The target was a methylated-DNA-[protein]-cysteine S-methyltransferase DNA binding domain-containing protein from Roseobacteraceae, possibly represented here by a single domain. Its binding site combined the N-terminal loop with nearby helical and loop residues, several of them positively charged.

Target sequence: MSKIDHVARARAAWKPLYKLARKGGWISYGDLTKPLGLHHRSARWFLGVIQEECRRQNLPPLQAIVVNKQTGAPGAGYVATGRQGKTYRKAVQRVHKYRWPKKAPF

Starting minibinder, 83 residues: FIFYKNFDELTLEEKFELLDHAYEYIGARGKKDPETERALKLVSESFDLLEKAEKASPEKRKKYLSKAGENFKIIQKFIRKLQ

Co-folded model of the target and the binder:
């Protein structure tokens, strides 16, 4: 089986996400993946890469601003870890307050 | 070519990955027409079937996976037309 490059997909998603984060914005899974030519369910894997990279780099969890369009909440794949992960709203606030650099960390 | 592997022999995770590849491939290579839209919809329905299989009892799991396999045969035929 040819292996999907989830890191490459994560890098492609980083720029639209940080631009929205700087504006205090949100995006649905479908609106994120459609310009990338991907099915909305593909995001569960590449957002996992973003989540881990944000944790590793001590960044706010950028993936927190990606939501289910119908509920307005994160999808089942969003993992709340530690104390900060228990309060989704605070995670989003940290993402919106952070001064994101233009260059992806990975 | 990855789309011609035996779907039934793949693990659930491999099936998800194959559908992921198929969606991206059809979207990149297909014309903007109703036939391509139907193929993409069929891939999406197959994702849904795999998701149901993931949560299902052993009996229902088998039925969902069988249907996804039937759908993938149709998807394969469409992909062959794109080559």
């Amino acid at each position: 089986m040819s292996k999907i490059d989830h890191v490459a997909r994560a890098r492609a998603a980083w720029k639209p996400l940080y631009k929205l984060a700087r504006k205090g914005g949100w995006i649905s899974y479908g609106d994120l993946t459609k310009p990338l030519g991907l099915h909305h369910r593909s995001a569960r894997w590449f957002l996992g890469v973003i989540q881990e990279e944000c944790r590793r780099q001590n960044l706010p969890p950028l993936q927190a601003i990606v939501v289910n369009k119908q509920t307005g909440a994160p999808g089942a794949g969003y993992v709340a870890t530690g104390r900060q992960g228990k309060t989704y709203r605070k995670a989003v606030q940290r993402v919106h307050k952070y001064r994101w650099p233009k260059k992806a960390p990975f | 070519f990855i789309f011609y592997k035996n779907f039934d022999e793949l693990t659930l995770e491999e099936k998800f990955e194959l559908l992921d590849h198929a969606y991206e491939y059809i979207g990149a290579r297909g014309k903007k027409d109703p036939e391509t839209e139907r193929a993409l919809k069929l891939v999406s329905e197959s994702f849904d079937l795999l998701e149901k299989a993931e949560k299902a009892s052993p009996e229902k799991r088998k039925k969902y996976l069988s249907k996804a396999g039937e759908n993938f045969k149709i998807i394969q035929k469409f992909i062959r037309k794109l080559q």

All structures and binding outcomes described here were predicted by computation, and none was measured experimentally.

In the starting model, the binder's first helix lay against target Ser2, Ile4, Arg9, Leu38, His39, Ser42 and Trp45, while its second helix met target His39 and Arg41. Every mutation was made in the binder, and each variant was built from and compared with the current lead, the best design up to that point.

The first variant combined p.Phe16Leu and p.Asp20Gly in helix 1 and was predicted to impair binding severely. Binder Phe16 had rested against target Trp45, while Asp20 had touched target Ile4, formed a salt bridge with Arg9 and hydrogen-bonded to Ser42. The variant could not be placed reliably on the target. Loss of the aromatic ring, loss of the carboxylate or glycine's tendency to loosen helices could each have contributed.

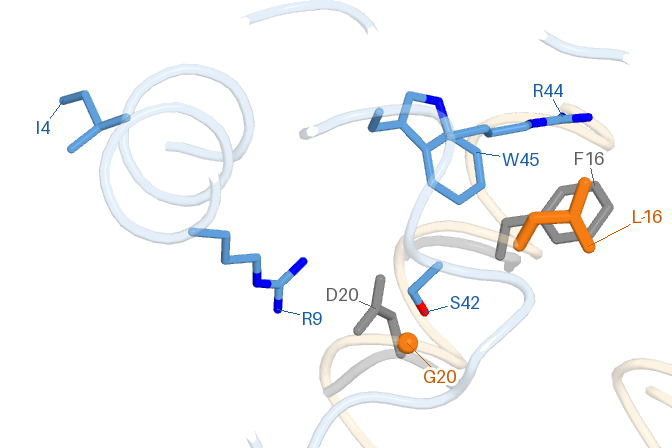
Binder p.Asp20Gly and p.Phe16Leu, with old side chains in gray, new ones in orange, and target Ile4, Arg9, Ser42, Arg44 and Trp45 in blue. The close-ups each come from a single predicted structure, whose polar contacts are dashed; the description keeps to bonds found in a majority of the models.

Pairing p.Glu17Leu in helix 1 with p.Gly69Ala in helix 3 was also predicted to impair binding greatly. Binder Glu17 had lain against target Ile4, whereas Gly69 had no consistent target contact. Leucine might seem a natural neighbor for isoleucine, yet no dependable complex emerged, and the earlier contacts did not explain why.

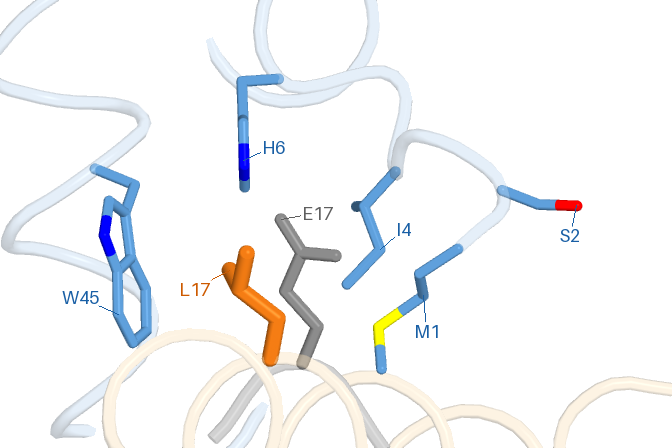
Binder p.Glu17Leu with target Met1, Ser2, Ile4, His6 and Trp45.

The single mutation p.Tyr23Trp in helix 1 was predicted to improve binding, and this variant became the current lead. Like tyrosine, tryptophan sat against target Leu38 and His39, and its broader ring probably covered them better. In helix 2, binder Ser44 gained packing against target His39, and binder Asp48 gained a salt bridge to target Arg41, while binder Glu51 lost its packing against that arginine.

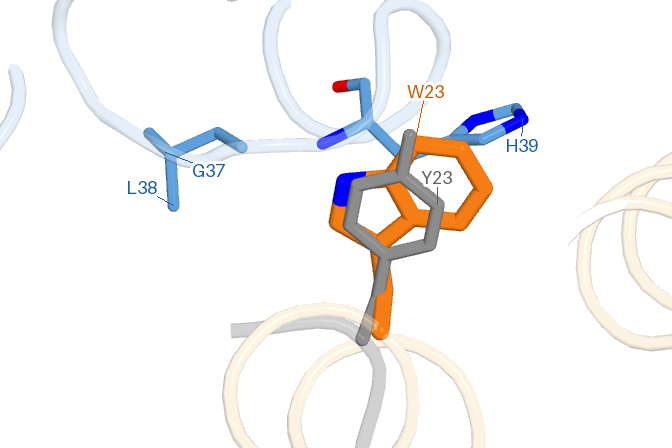
Binder p.Tyr23Trp beside target Gly37, Leu38 and His39.

Together, p.Leu10Trp, p.Phe16Tyr, p.Glu51Leu and p.Glu54Gly left predicted binding essentially unchanged and were not retained. Binder position 10, in the opening loop, lost its contact with target Met1, and positions 51 and 54 in helix 2 gave up salt bridges to target Arg41 and Arg44, respectively. Binder Tyr16 preserved the aromatic contact with target Trp45, and binder His21 newly reached target Met1. These salt bridges therefore seemed dispensable, although gains and losses might have cancelled.

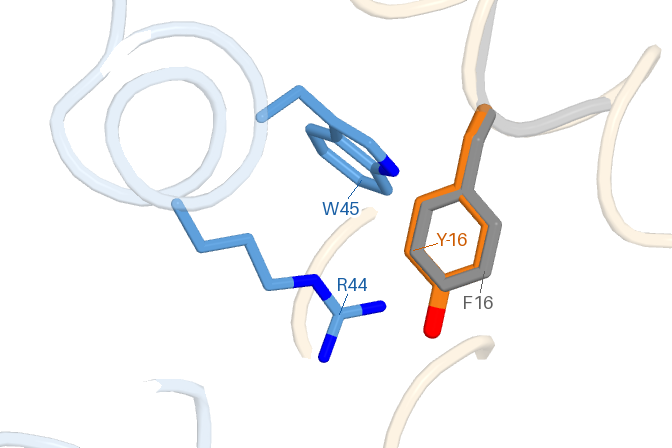
Binder p.Phe16Tyr near target Arg44 and Trp45.

On its own, p.Glu17His in helix 1 was predicted to impair binding. In the current lead, the glutamate had touched target Ile4 and formed a salt bridge with Lys3. Histidine contacted both but, being largely neutral, did not replace the charge pair. Binder Leu10 and Leu18 also lost contact with target Met1, so the cost may have been partly electrostatic and partly a matter of packing.

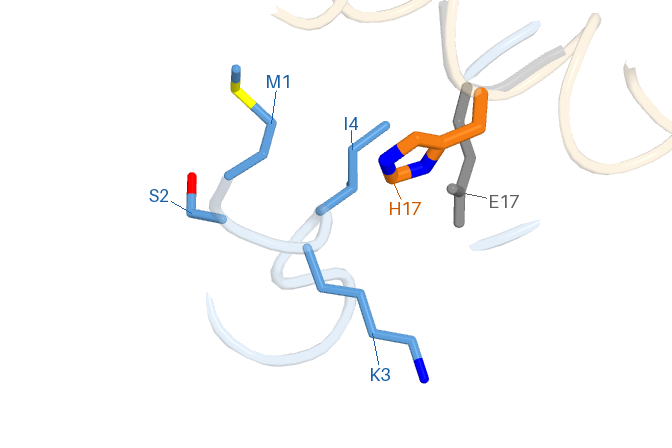
Binder p.Glu17His alongside target Met1, Ser2, Lys3 and Ile4.

A variant carrying p.Phe16Gln and p.Trp23Ile was predicted to impair binding sharply. The original helix 1 rings had covered separate target patches, Phe16 at target Trp45 and Trp23 at target Leu38 and His39. No credible bound arrangement remained. A polar amide and a smaller branched side chain were presumably poor substitutes for broad aromatic faces, but their effects could not be separated.

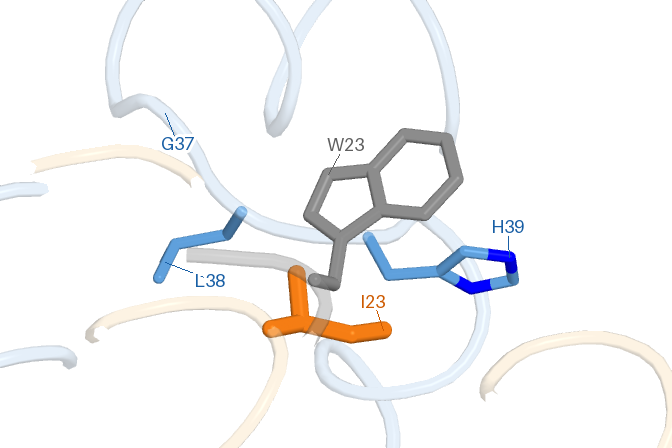
Binder p.Trp23Ile with target Gly37, Leu38 and His39.

Introducing p.Glu24Val into helix 1 was predicted to impair binding. The glutamate had formed a salt bridge with target Arg9 and leaned on Leu38, whereas valine only grazed target Arg9, Gly37 and Leu38. The hydrogen bond from binder Asp20 to target Ser42 also disappeared. These polar losses may have mattered in this particular sequence, and the current lead was kept.

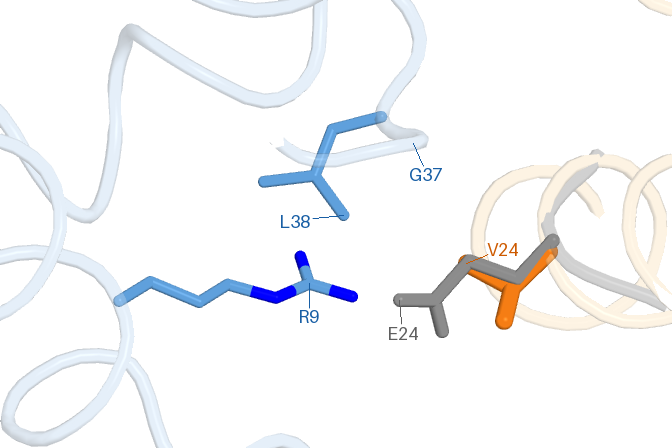
Binder p.Glu24Val near target Arg9, Gly37 and Leu38.

The combination of p.Asp20Glu, p.Phe47His, p.Glu51Tyr and p.Lys55Leu was predicted to impair binding drastically. Binder Asp20 had engaged target Ile4, Arg9 and Ser42. In helix 2, Phe47 had covered target His39 and Arg41, Glu51 had paired with target Arg41, and Lys55 had no stable target partner. The variant's position on the target was uncertain. Glutamate may have been too long for position 20 despite its conserved charge, or histidine too polar for position 47, but neither was tested alone.

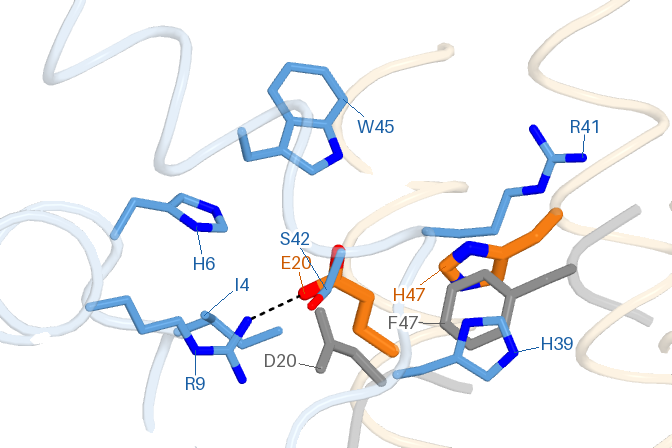
Binder p.Asp20Glu and p.Phe47His amid target Ile4, Arg9, His39, Arg41 and Ser42.

With p.Glu13Gln, p.Glu17His, p.His21Leu and p.Glu51Val, binding was predicted to improve, and all four mutations entered the current lead. Binder positions 13 and 17 lost their salt bridges to target Lys3, and Gln13 merely brushed target Trp45. Binder His17 now nestled against target Met1, Lys3 and Ile4 and took over the hydrogen bond to the target Ser2 backbone from position 21, where leucine still contacted target Ile4. Binder Val51 replaced a salt bridge to target Arg41 with packing. Elsewhere, binder Ile2 gained contact with target Ser2, and binder Leu18 parted from target Met1.

Because p.Glu17His had been unfavorable alone, its value appeared to depend on the accompanying mutations. One possibility was that removing binder His21 freed the target backbone for His17, one helical turn away.

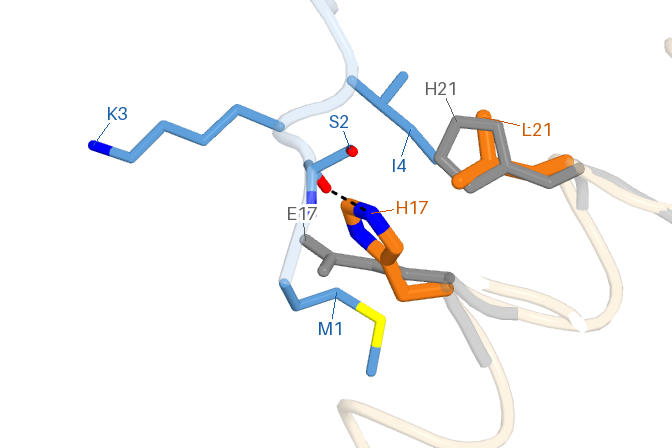
Binder p.Glu17His and p.His21Leu beside target Met1, Ser2, Lys3 and Ile4.

The helix 1 charge reversal p.Glu24Lys was predicted to impair binding. Lysine maintained contact with target Leu38 but put a positive charge near target Arg9, where there had been a salt bridge. Repulsion was a plausible cause, although binder Ile2 also lost its contact with target Ser2.

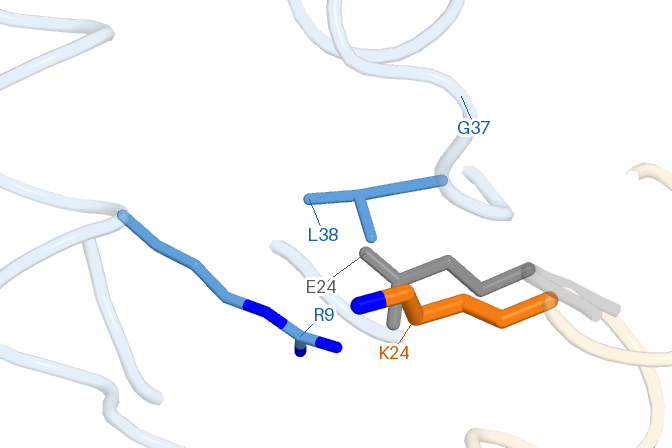
Binder p.Glu24Lys with target Arg9, Gly37 and Leu38.

Applied together, p.Ile2Val, p.Glu14Arg, p.Phe16Ala and p.Glu54Ala were predicted to impair binding severely. Binder Ile2 had touched target Met1 and Ser2, Glu14 target Met1, and Phe16 target Trp45, while Glu54 had paired with target Arg44. No reliable complex was obtained. Since an earlier variant had tolerated losing the Glu54 salt bridge, removal of the Phe16 ring seemed a likelier cause, although the other mutations could not be excluded.

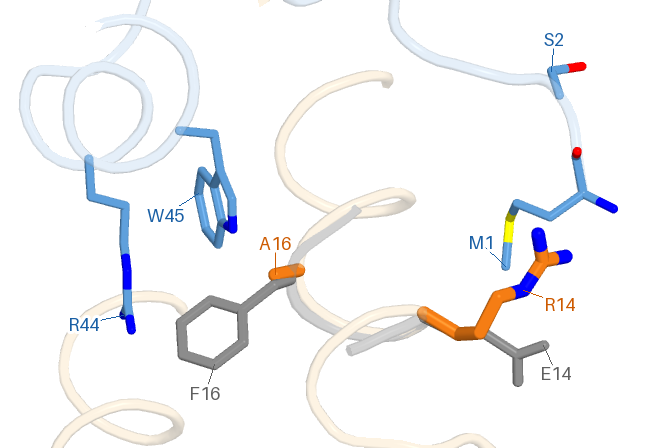
Binder p.Phe16Ala and p.Glu14Arg, overlaid on the earlier design's pose, with target Met1, Ser2, Arg44 and Trp45.

The set p.Glu14Asp, p.Glu24Asp, p.Ser44His and p.Phe47Met was likewise predicted to impair binding greatly. In binder helix 1, Glu14 had contacted target Met1, and Glu24 target Arg9 and Leu38. In helix 2, Ser44 had hydrogen-bonded to target His39, and Phe47 had lain across target His39 and Arg41. The variant found no well-defined placement. Crowding at position 44 or loss of the ring at 47 might have spoiled the fit, and the shorter acids might also have contributed.

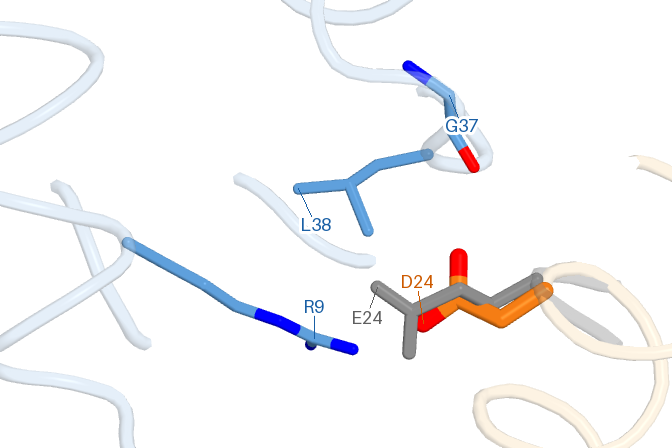
Binder p.Glu24Asp, superimposed on the earlier design's pose, near target Arg9, Gly37 and Leu38.

Predicted binding was about the same after p.Lys60Glu, which was not carried forward. Neither side chain at this helix 3 position made lasting contact with the target, which probably explained why reversing the charge mattered little.

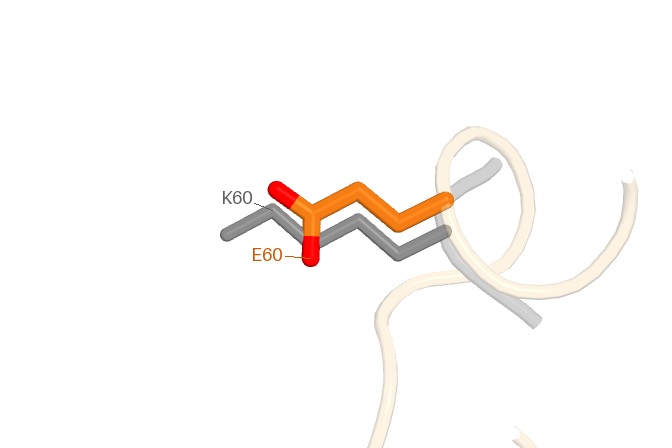
Binder p.Lys60Glu, with no target residue close enough to be shown.

When p.Glu24Val was made in the current lead, it was predicted to improve binding and was adopted. As before, the salt bridge to target Arg9 and packing against Leu38 gave way to glancing contacts with target Arg9, Gly37 and Leu38, and binder Asp20 lost its hydrogen bond to target Ser42. The contacts thus did not explain the opposite outcomes. The two parent designs differed only at positions 13, 17, 21 and 51, suggesting that one or more of these altered the effect of valine.

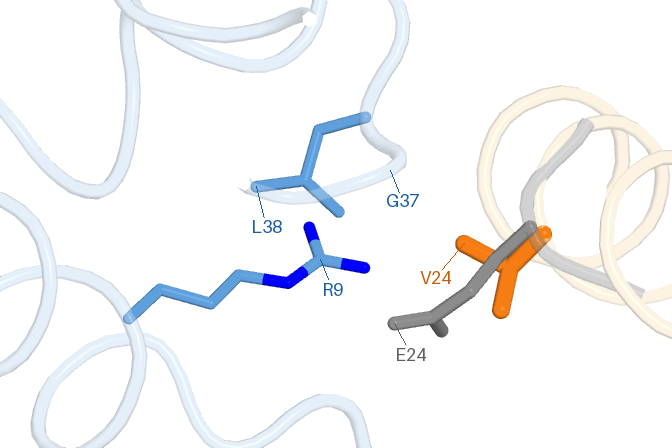
Binder p.Glu24Val beside target Arg9, Gly37 and Leu38.

In helix 2, p.Asp48Gln with p.Glu54Arg was predicted to impair binding heavily. Binder Asp48 and Glu54 had formed salt bridges with target Arg41 and Arg44, respectively, and the variant yielded no trustworthy bound model. Neutralizing one acid and reversing the other probably made this helix a poor electrostatic match for the target's arginines.

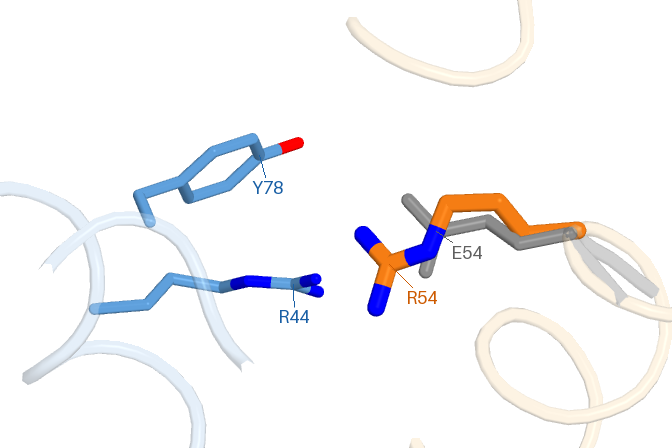
Binder p.Glu54Arg, laid over the earlier design's pose, with target Arg44 and Tyr78.

Restoring two starting residues in helix 1 through p.Gln13Glu and p.Trp23Tyr was predicted to impair binding. Binder position 13 lost its faint contact with target Trp45, while Tyr23 still met target Leu38 and His39. The result agreed with the earlier preference for tryptophan, although position 13 may have shared responsibility.

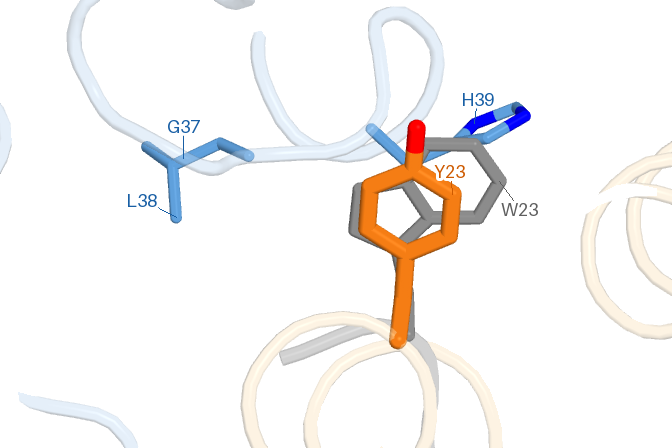
Binder p.Trp23Tyr near target Gly37, Leu38 and His39.

The mutations p.Phe1Ser, at the binder's N-terminus, and p.Tyr25Phe, in helix 1, were predicted to improve binding and were both retained. Neither position made persistent contact with the target before or after, so the interface contacts offered no explanation. An indirect effect on the binder's own structure was possible.

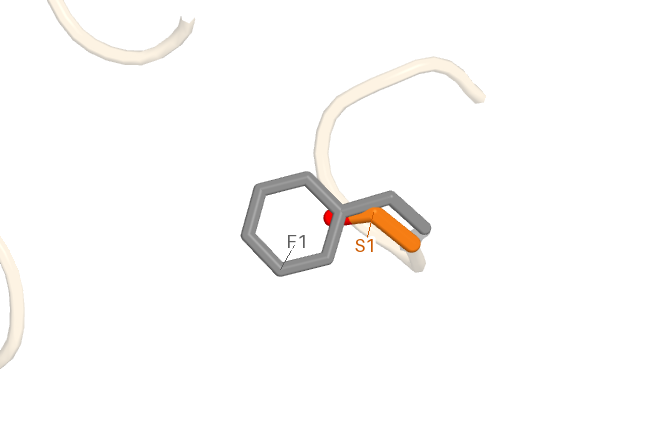
Binder p.Phe1Ser, with no target residue near enough to be drawn.

This variant was the best design overall, with a confidently modelled interface and far better predicted binding than the starting design. It carried p.Phe1Ser, p.Glu13Gln, p.Glu17His, p.His21Leu, p.Tyr23Trp, p.Glu24Val, p.Tyr25Phe and p.Glu51Val.

Final sequence: SIFYKNFDELTLQEKFHLLDLAWVFIGARGKKDPETERALKLVSESFDLLVKAEKASPEKRKKYLSKAGENFKIIQKFIRKLQ

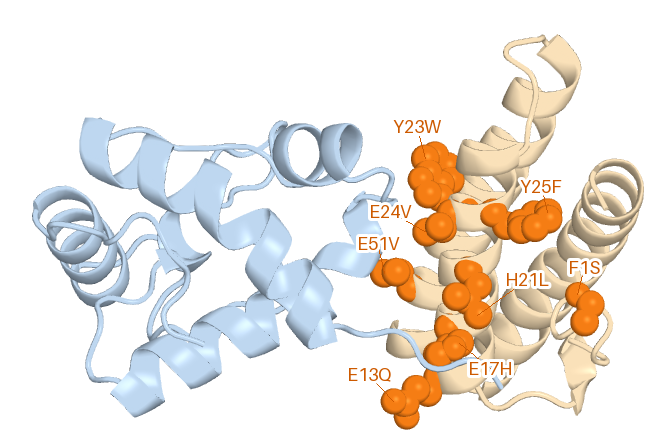
The whole final complex, with the target in pale blue, the binder in pale orange and side chains that differ from the start as orange spheres.

The predictions favored a binder whose first helix presented aromatic rings to separate target patches: phenylalanine, or perhaps tyrosine, at position 16 against target Trp45, and tryptophan at 23 against target Leu38 and His39. Between them, binder Asp20 supplied a short acidic partner for target Arg9. The target's N-terminal loop was suited by binder His17, hydrogen-bonded to its backbone, in combination with a hydrophobic Leu21, while binder Ile2, Leu10 and Glu14 gathered around target Met1. On helix 2, the favored design kept a small polar Ser44 at target His39, an aromatic Phe47 across target His39 and Arg41, and a nonpolar Val51 against target Arg41. Binder Asp48 and Glu54 complemented target Arg41 and Arg44, although Glu54 appeared replaceable.

The predictions disfavored variants that placed positive charge near target Arg9 or Arg44, removed the aromatic character of binder position 16 or 23, or replaced binder Asp20, Ser44, Phe47 or Asp48. Most of that evidence came from combined mutations, leaving individual contributions uncertain. They did not favor keeping every salt bridge, and at binder positions 17 and 24 the preferred side chain appeared to depend on the surrounding sequence.